Side-chain changes in a minibinder against a bacterial DUF1330 domain-containing protein

The site on this DUF1330 domain-containing protein posed a problem of mixed chemistry. Spread over helix, strand and loop, it set nonpolar side chains among charged ones and exposed backbone, so an 81-residue helical minibinder had to cover greasy surface without stranding polar groups. All structures and binding changes here were computed predictions, not measurements.

Target sequence: MAKAYVVAMLKINDAQAMGPYMTAVETTVTDHGGRYLVRGGAQHYTEGDPNPVAVVLEFPDSDSAIEWKSSGAYQEILPFRLDNSEGPLVICDGV

Starting binder: GVLEEFEELLEEYEEVAEEYGLEEDEDIQEAINQIYNVKEYFIEEYEDEEEIEENPSAEHYAEMIINMAKSELERLKKKLQ

Computed backbone of the complex, before any changes:
């Protein structure tokens, strides 16, 4: 089965206010079998003036990623991200 | 640790601003404020460096902010040369 990926390009508008999300989110991901592959790593080449924070999560399958996204633990911290950052986020299949 | 790195980063930002006469530049002051505010978040939420290190998600976030700010400062220094 193909793995699933969360891919995001974020701009953090308030790094202090993002704290509750950013310091707790990794546990929500690992509790659903996911892991970070990219979390704000240096960008060595860009096109189209992308947002500064690249995020890639890997999950064992799309069901796991969707279950994580709708989980109570994740939903509790999600408003800190939505209120204090912007940018696209997608959950999609890998090859 | 990361609290010390936040302090060193703030000092370096202020030194660069002073060197180039940018102490009242809004973008530089906003960057300094953001670094200071995120440092204050960690000081309020954690007892010390050891407690931050015991929470890898917290340590990873602090390191991400520090590295992004360092990269931005290096970019500014190259432009101002």
């Amino acid at each position: 089965m193909a793995k699933a990926y969360v891919v995001a390009m974020l701009k953090i508008n308030d790094a202090q206010a993002m704290g509750p999300y950013m310091t707790a989110v990794e546990t929500t991901v690992t509790d659903h079998g996911g892991r970070y592959l990219v979390r704000g790593g240096a960008q060595h080449y860009t096109e189209g003036d992308p947002n500064p924070v690249a995020v890639v999560l890997e999950f064992p399958d799309s069901d796991s990623a969707i279950e994580w996204k709708s989980s109570g633990a994740y939903q509790e911290i999600l408003p800190f991200r939505l209120d204090n950052s912007e940018g696209p986020l997608v959950i999609c299949d890998g090859v | 640790g990361v609290l010390e790195e936040f302090e060193e980063l703030l000092e370096e930002y202020e030194e660069v601003a002073e060197e180039y006469g940018l102490e009242e530049d809004e973008d530089i002051q906003e960057a300094i404020n953001q670094i200071y505010n995120v440092k204050e978040y960690f000081i309020e939420e954690y007892e010390d460096e050891e407690e931050i290190e015991e929470n890898p998600s917290a340590e990873h976030y602090a390191e991400m902010i520090i590295n992004m700010a360092k990269s931005e400062l290096e970019r500014l220094k190259k432009k101002l040369q």

At the start, the binder's second helix met target Ala15, Gln16 and the stretch from Gly19 to Thr23, while its fourth helix ran from that same region across to target Val53. Each mutant was built on the best design so far, the incumbent, and compared with it.

Against the starting design, changing methionine 64 to valine and serine 71 to asparagine likely won on binding by a wide margin. Val64 still lay against target Met22 but traded Gly40 for Arg39. Ser71 had made no lasting contact, whereas Asn71 hydrogen-bonded to the target backbone at Gly41, Gln43 and Pro52, plausibly because its amide reached further and could both donate and accept. The binder also shifted, bringing its His60 onto target Arg39. Neither change could be credited alone, and both were carried forward.

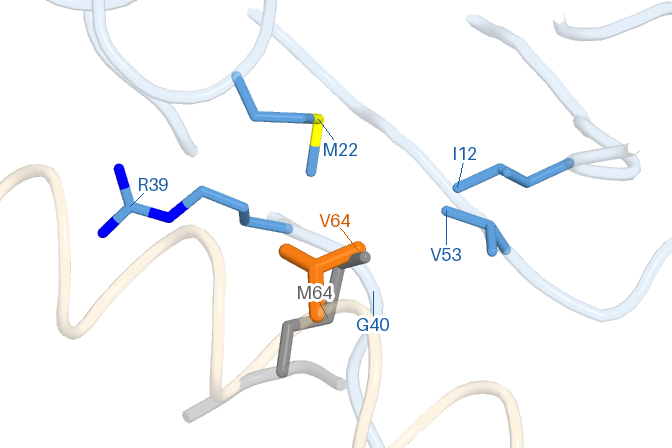
Methionine 64 to valine near target Met22, Arg39 and Gly40, with the old side chain gray, the new one orange and target residues blue. Throughout, dashed lines are the polar contacts of just the one model drawn; only those that persist from model to model count as bonds in the text.

Changing tyrosine 61 to leucine and isoleucine 65 to proline was expected to weaken the complex greatly. Leu61 kept target Met22 and Thr23 but lost Gly19 and the tyrosine's hydrogen bonds to the backbone of Ala15 and Gln16. Pro65 only grazed target Ala15 and, lacking an amide hydrogen, may have strained its helix. New salt bridges elsewhere did not compensate.

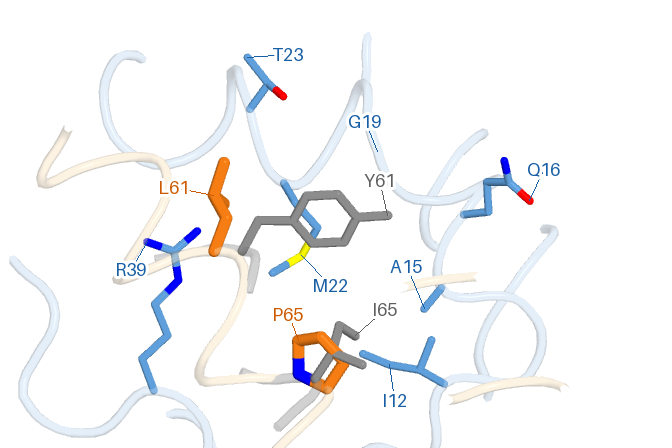
Tyrosine 61 to leucine and isoleucine 65 to proline, with target Ala15, Gln16, Gly19, Met22 and Thr23.

Changing asparagine 37 to methionine and histidine 60 to serine made predicted binding about the same. Position 37 merely brushed target Gln16 either way. Ser60 gave up the histidine's hydrogen bonds to target Glu26 and Arg39, suggesting that these were worth little more than the bonds to water they replaced. The incumbent stayed.

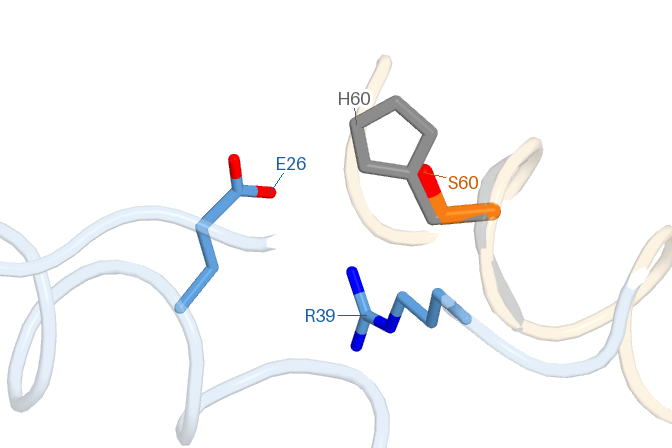
Histidine 60 to serine beside target Glu26 and Arg39.

With histidine 60 changed to tyrosine and glutamate 72 to aspartate, engagement with the target likely faded. Tyr60 rested on target Arg39 without the histidine's hydrogen bonds, and Asp72 still touched target Pro52. Since serine had shed the same bonds harmlessly, the bulkier ring or the shorter acid may have been responsible, but the contacts did not settle it.

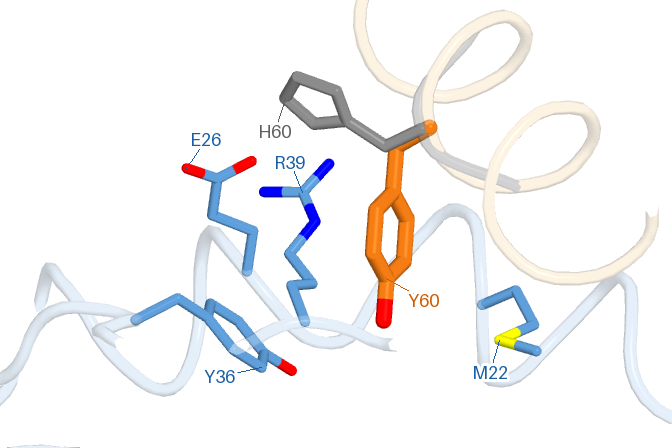
Histidine 60 to tyrosine near target Glu26 and Arg39.

The next mutant changed tyrosine 61 to arginine, glutamate 72 to arginine, arginine 75 to glutamate and lysine 79 to asparagine. Its predicted affinity fell sharply, and no bound arrangement could be modelled reliably. In the incumbent, Tyr61 had covered a largely nonpolar patch and Arg75 had formed a salt bridge with target Asp49. A charge on that patch and an acid facing an acid were both plausible liabilities.

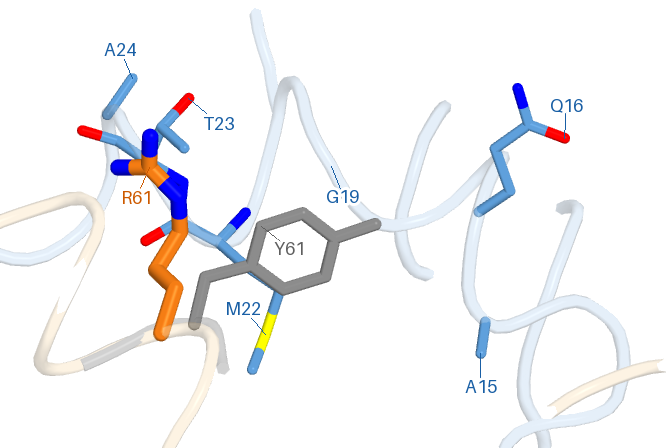
Tyrosine 61 to arginine, laid onto the incumbent's pose, with target Ala15, Gln16, Gly19, Met22 and Thr23.

Against the incumbent, changing valine 64 to glutamine likely lost heavily on binding. Gln64 stayed against target Arg39 but left Met22, which binder Ile65 now touched. Methionine and valine had both reached Met22 from this position, so it probably needed a nonpolar side chain, and the amide found no hydrogen-bond partner on the target.

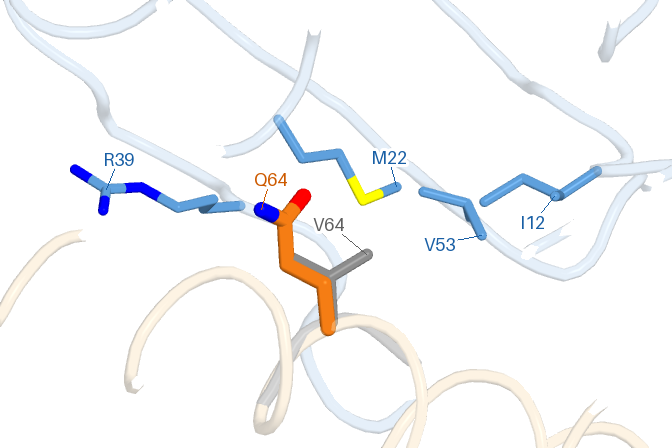
Valine 64 to glutamine among target Ile12, Met22, Arg39 and Val53.

Changing glutamine 34 to asparagine was expected to strengthen the complex. The shorter side chain kept the contact and backbone hydrogen bond with target Ala15 and added a bond to the backbone of Ile12. Binder Tyr61 and Ile65 also gained contacts nearby. Removing a methylene apparently placed the amide better and let the surfaces close up. This mutant became the incumbent.

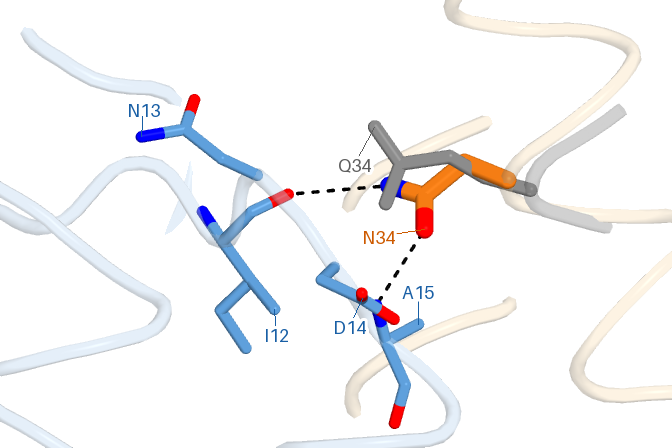
Glutamine 34 to asparagine beside target Ile12, Asn13, Asp14 and Ala15.

Changing asparagine 37 to aspartate, serine 57 to aspartate, methionine 68 to leucine and arginine 75 to threonine made predicted binding much weaker. Asp37 moved onto target Gln16, and Asp57 paired with target Arg39 but sat close to the like charge of Glu26. Leu68 lost target Ile12, and Thr75 reached neither Asp49 nor Pro50. The binder shifted and its Asn34 lost its backbone bonds, leaving several possible causes.

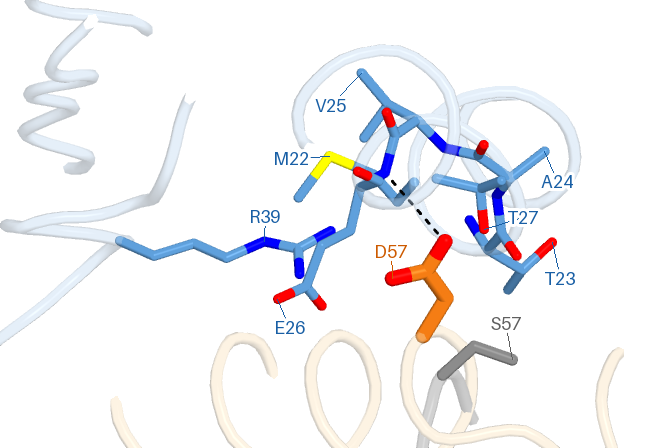
Serine 57 to aspartate near target Thr23, Glu26 and Arg39.

With serine 57 changed to asparagine, engagement with the target likely remained steady. Asn57 lay against target Thr23, as serine had, and added a hydrogen bond to its backbone. That bond may only have repaid the cost of stripping water from the amide, and the change was not kept.

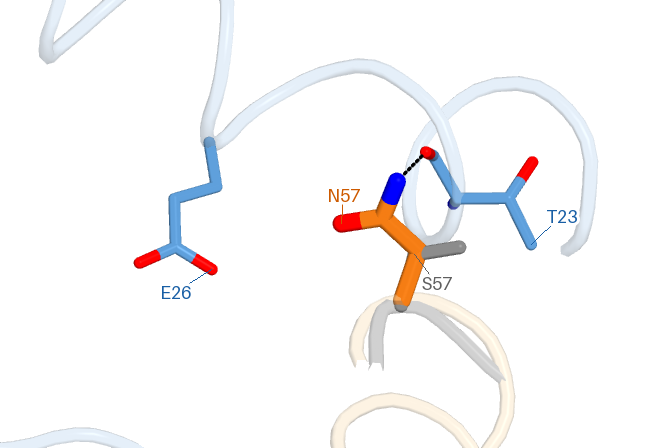
Serine 57 to asparagine beside target Thr23 and Glu26.

Next came tyrosine 61 to phenylalanine. Predicted affinity was neither appreciably raised nor lowered. Phe61 lost the hydrogen bonds to the target backbone and the contact with Thr23, but still covered Ala15, Gly19 and Met22. The ring therefore seemed to matter more than the hydroxyl, probably because a flat face can lie close over a glycine in a helix. Tyrosine was retained.

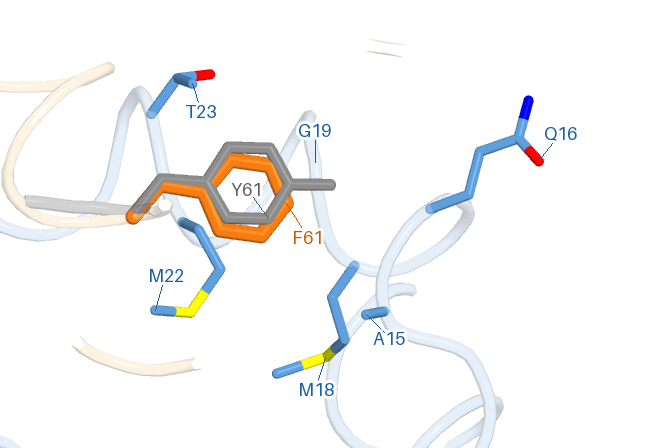
Tyrosine 61 to phenylalanine over target Ala15, Gly19 and Met22.

Against the incumbent, changing tyrosine 61 to leucine, isoleucine 65 to valine, methionine 68 to leucine and arginine 75 to glutamine likely lost badly on binding. The model gave no trustworthy placement, so new contacts could not be read. The original residues had covered target Ile12, Ala15, Gly19, Met22, Pro50 and Val53, among others, and shortening them all at once may have left too little surface in contact.

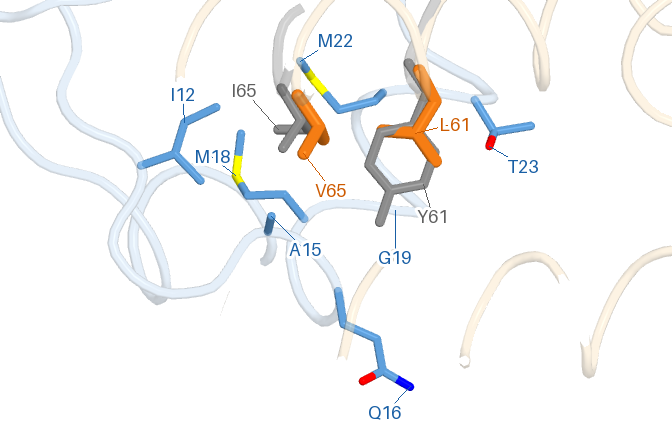
Tyrosine 61 to leucine and isoleucine 65 to valine, with target Ile12, Ala15, Gly19 and Met22.

Changing serine 57 to threonine and tyrosine 61 to asparagine was expected to weaken the complex severely. Thr57 touched target Thr23 just as serine had. Asn61 met target Met22 and hydrogen-bonded to Thr23 but uncovered Ala15 and Gly19. Loss of the ring was the likelier cause, although it was not tested alone.

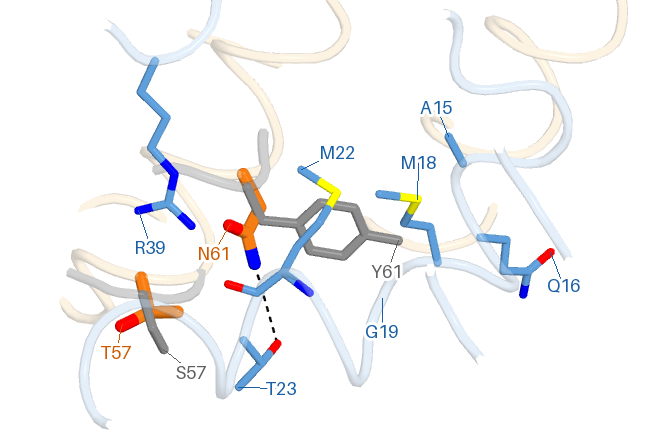
Serine 57 to threonine and tyrosine 61 to asparagine, with target Ala15, Gly19, Met22 and Thr23.

Changing asparagine 34 to leucine made modelled binding far weaker. Leu34 touched target Asn13 and Ala15 but could not hydrogen-bond to the backbone of Ile12 or Ala15, and binder His60 lost target Arg39. As leucine is close to asparagine in shape, and glutamine had also bonded here, the missing amide was the probable reason.

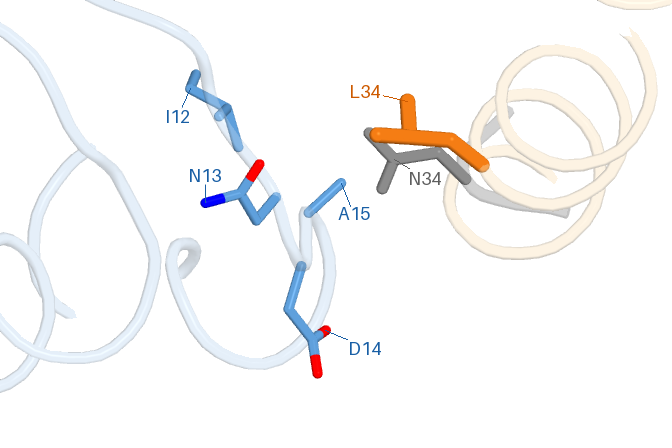
Asparagine 34 to leucine beside target Ile12, Asn13 and Ala15.

With lysine 78 changed to arginine, engagement with the target likely held level. Neither side chain made a persistent target contact, and the charge was conserved. The incumbent stayed.

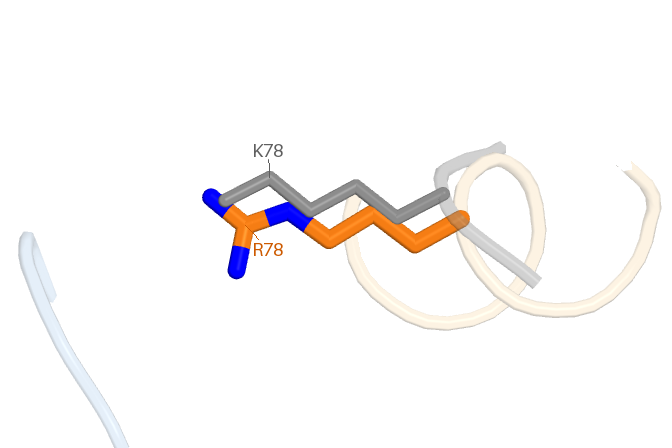
Lysine 78 to arginine, with no target residue near enough to draw.

Another mutant changed leucine 9 to valine, glutamate 30 to lysine, serine 57 to glycine and arginine 75 to methionine. Its predicted affinity was raised. Positions 9 and 30 stayed clear of the target, and Gly57 only skimmed target Met22 and Thr23. Met75 gave up the salt bridge to target Asp49 and the backbone bond to Pro50, but lay across both Pro50 and Pro52, whose rings plausibly suited a long nonpolar chain. Binder Lys78 gained a hydrogen bond to target Thr46. No change was isolated, and all four were carried forward.

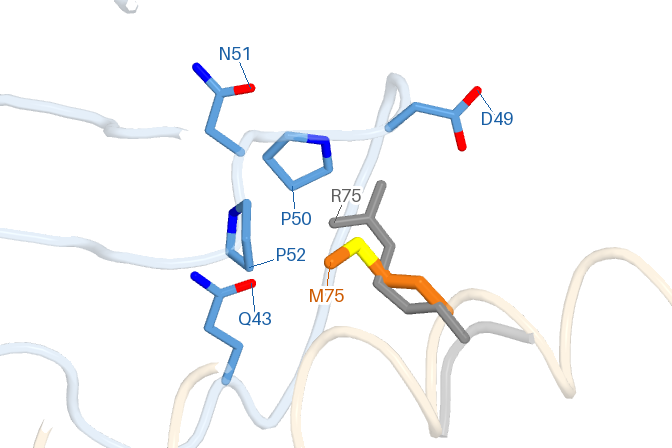
Arginine 75 to methionine near target Asp49, Pro50 and Pro52.

Against this incumbent, changing tyrosine 46 to phenylalanine likely tied on binding. This binder loop position had no stable contact with the target, with or without the hydroxyl, and the change was not kept.

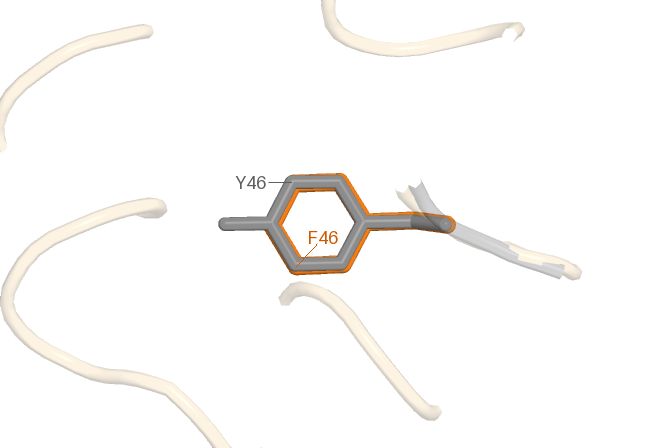
Tyrosine 46 to phenylalanine, with no target residue within drawing distance.

The best design overall carried Val9, Lys30, Asn34, Gly57, Val64, Asn71 and Met75. Its interface was modelled with confidence, and it was predicted to bind far better than the start.

Final binder: GVLEEFEEVLEEYEEVAEEYGLEEDEDIQKAINNIYNVKEYFIEEYEDEEEIEENPGAEHYAEVIINMAKNELEMLKKKLQ

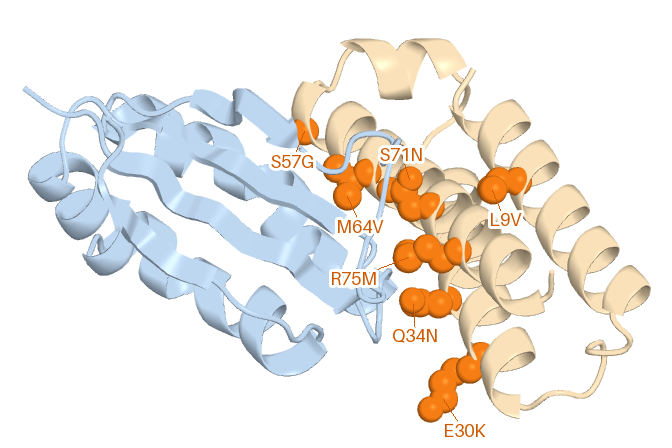
The whole final complex, with the target pale blue, the binder pale orange and side chains that differ from the start as orange spheres.

For this target, the predictions favored a nonpolar center flanked by amides that bond to exposed backbone. The center called for an aromatic ring at binder position 61 over target Gly19 and Met22, and a nonpolar residue such as valine at 64 against Met22 and Arg39. Binder Ile65 on target Ala15 and Met68 on target Ile12, Pro52 and Val53 completed it, though neither was varied alone. On one flank, asparagine at binder position 34 was preferred to glutamine for the target backbone at Ile12 and Ala15. On the other, the favored design put Asn71 against the target backbone at Gly41, Gln43 and Pro52, and Met75 over target Pro50 and Pro52, each introduced alongside other changes.

The clearest things to avoid were leucine at binder position 34 and glutamine at 64. Every mutant lacking the ring at 61 was also predicted to bind far worse, as were those with proline at 65, aspartate at 57 or a shorter polar residue at 75, though always in combination with other changes. Extra hydrogen bonds and salt bridges were no guarantee of a predicted gain.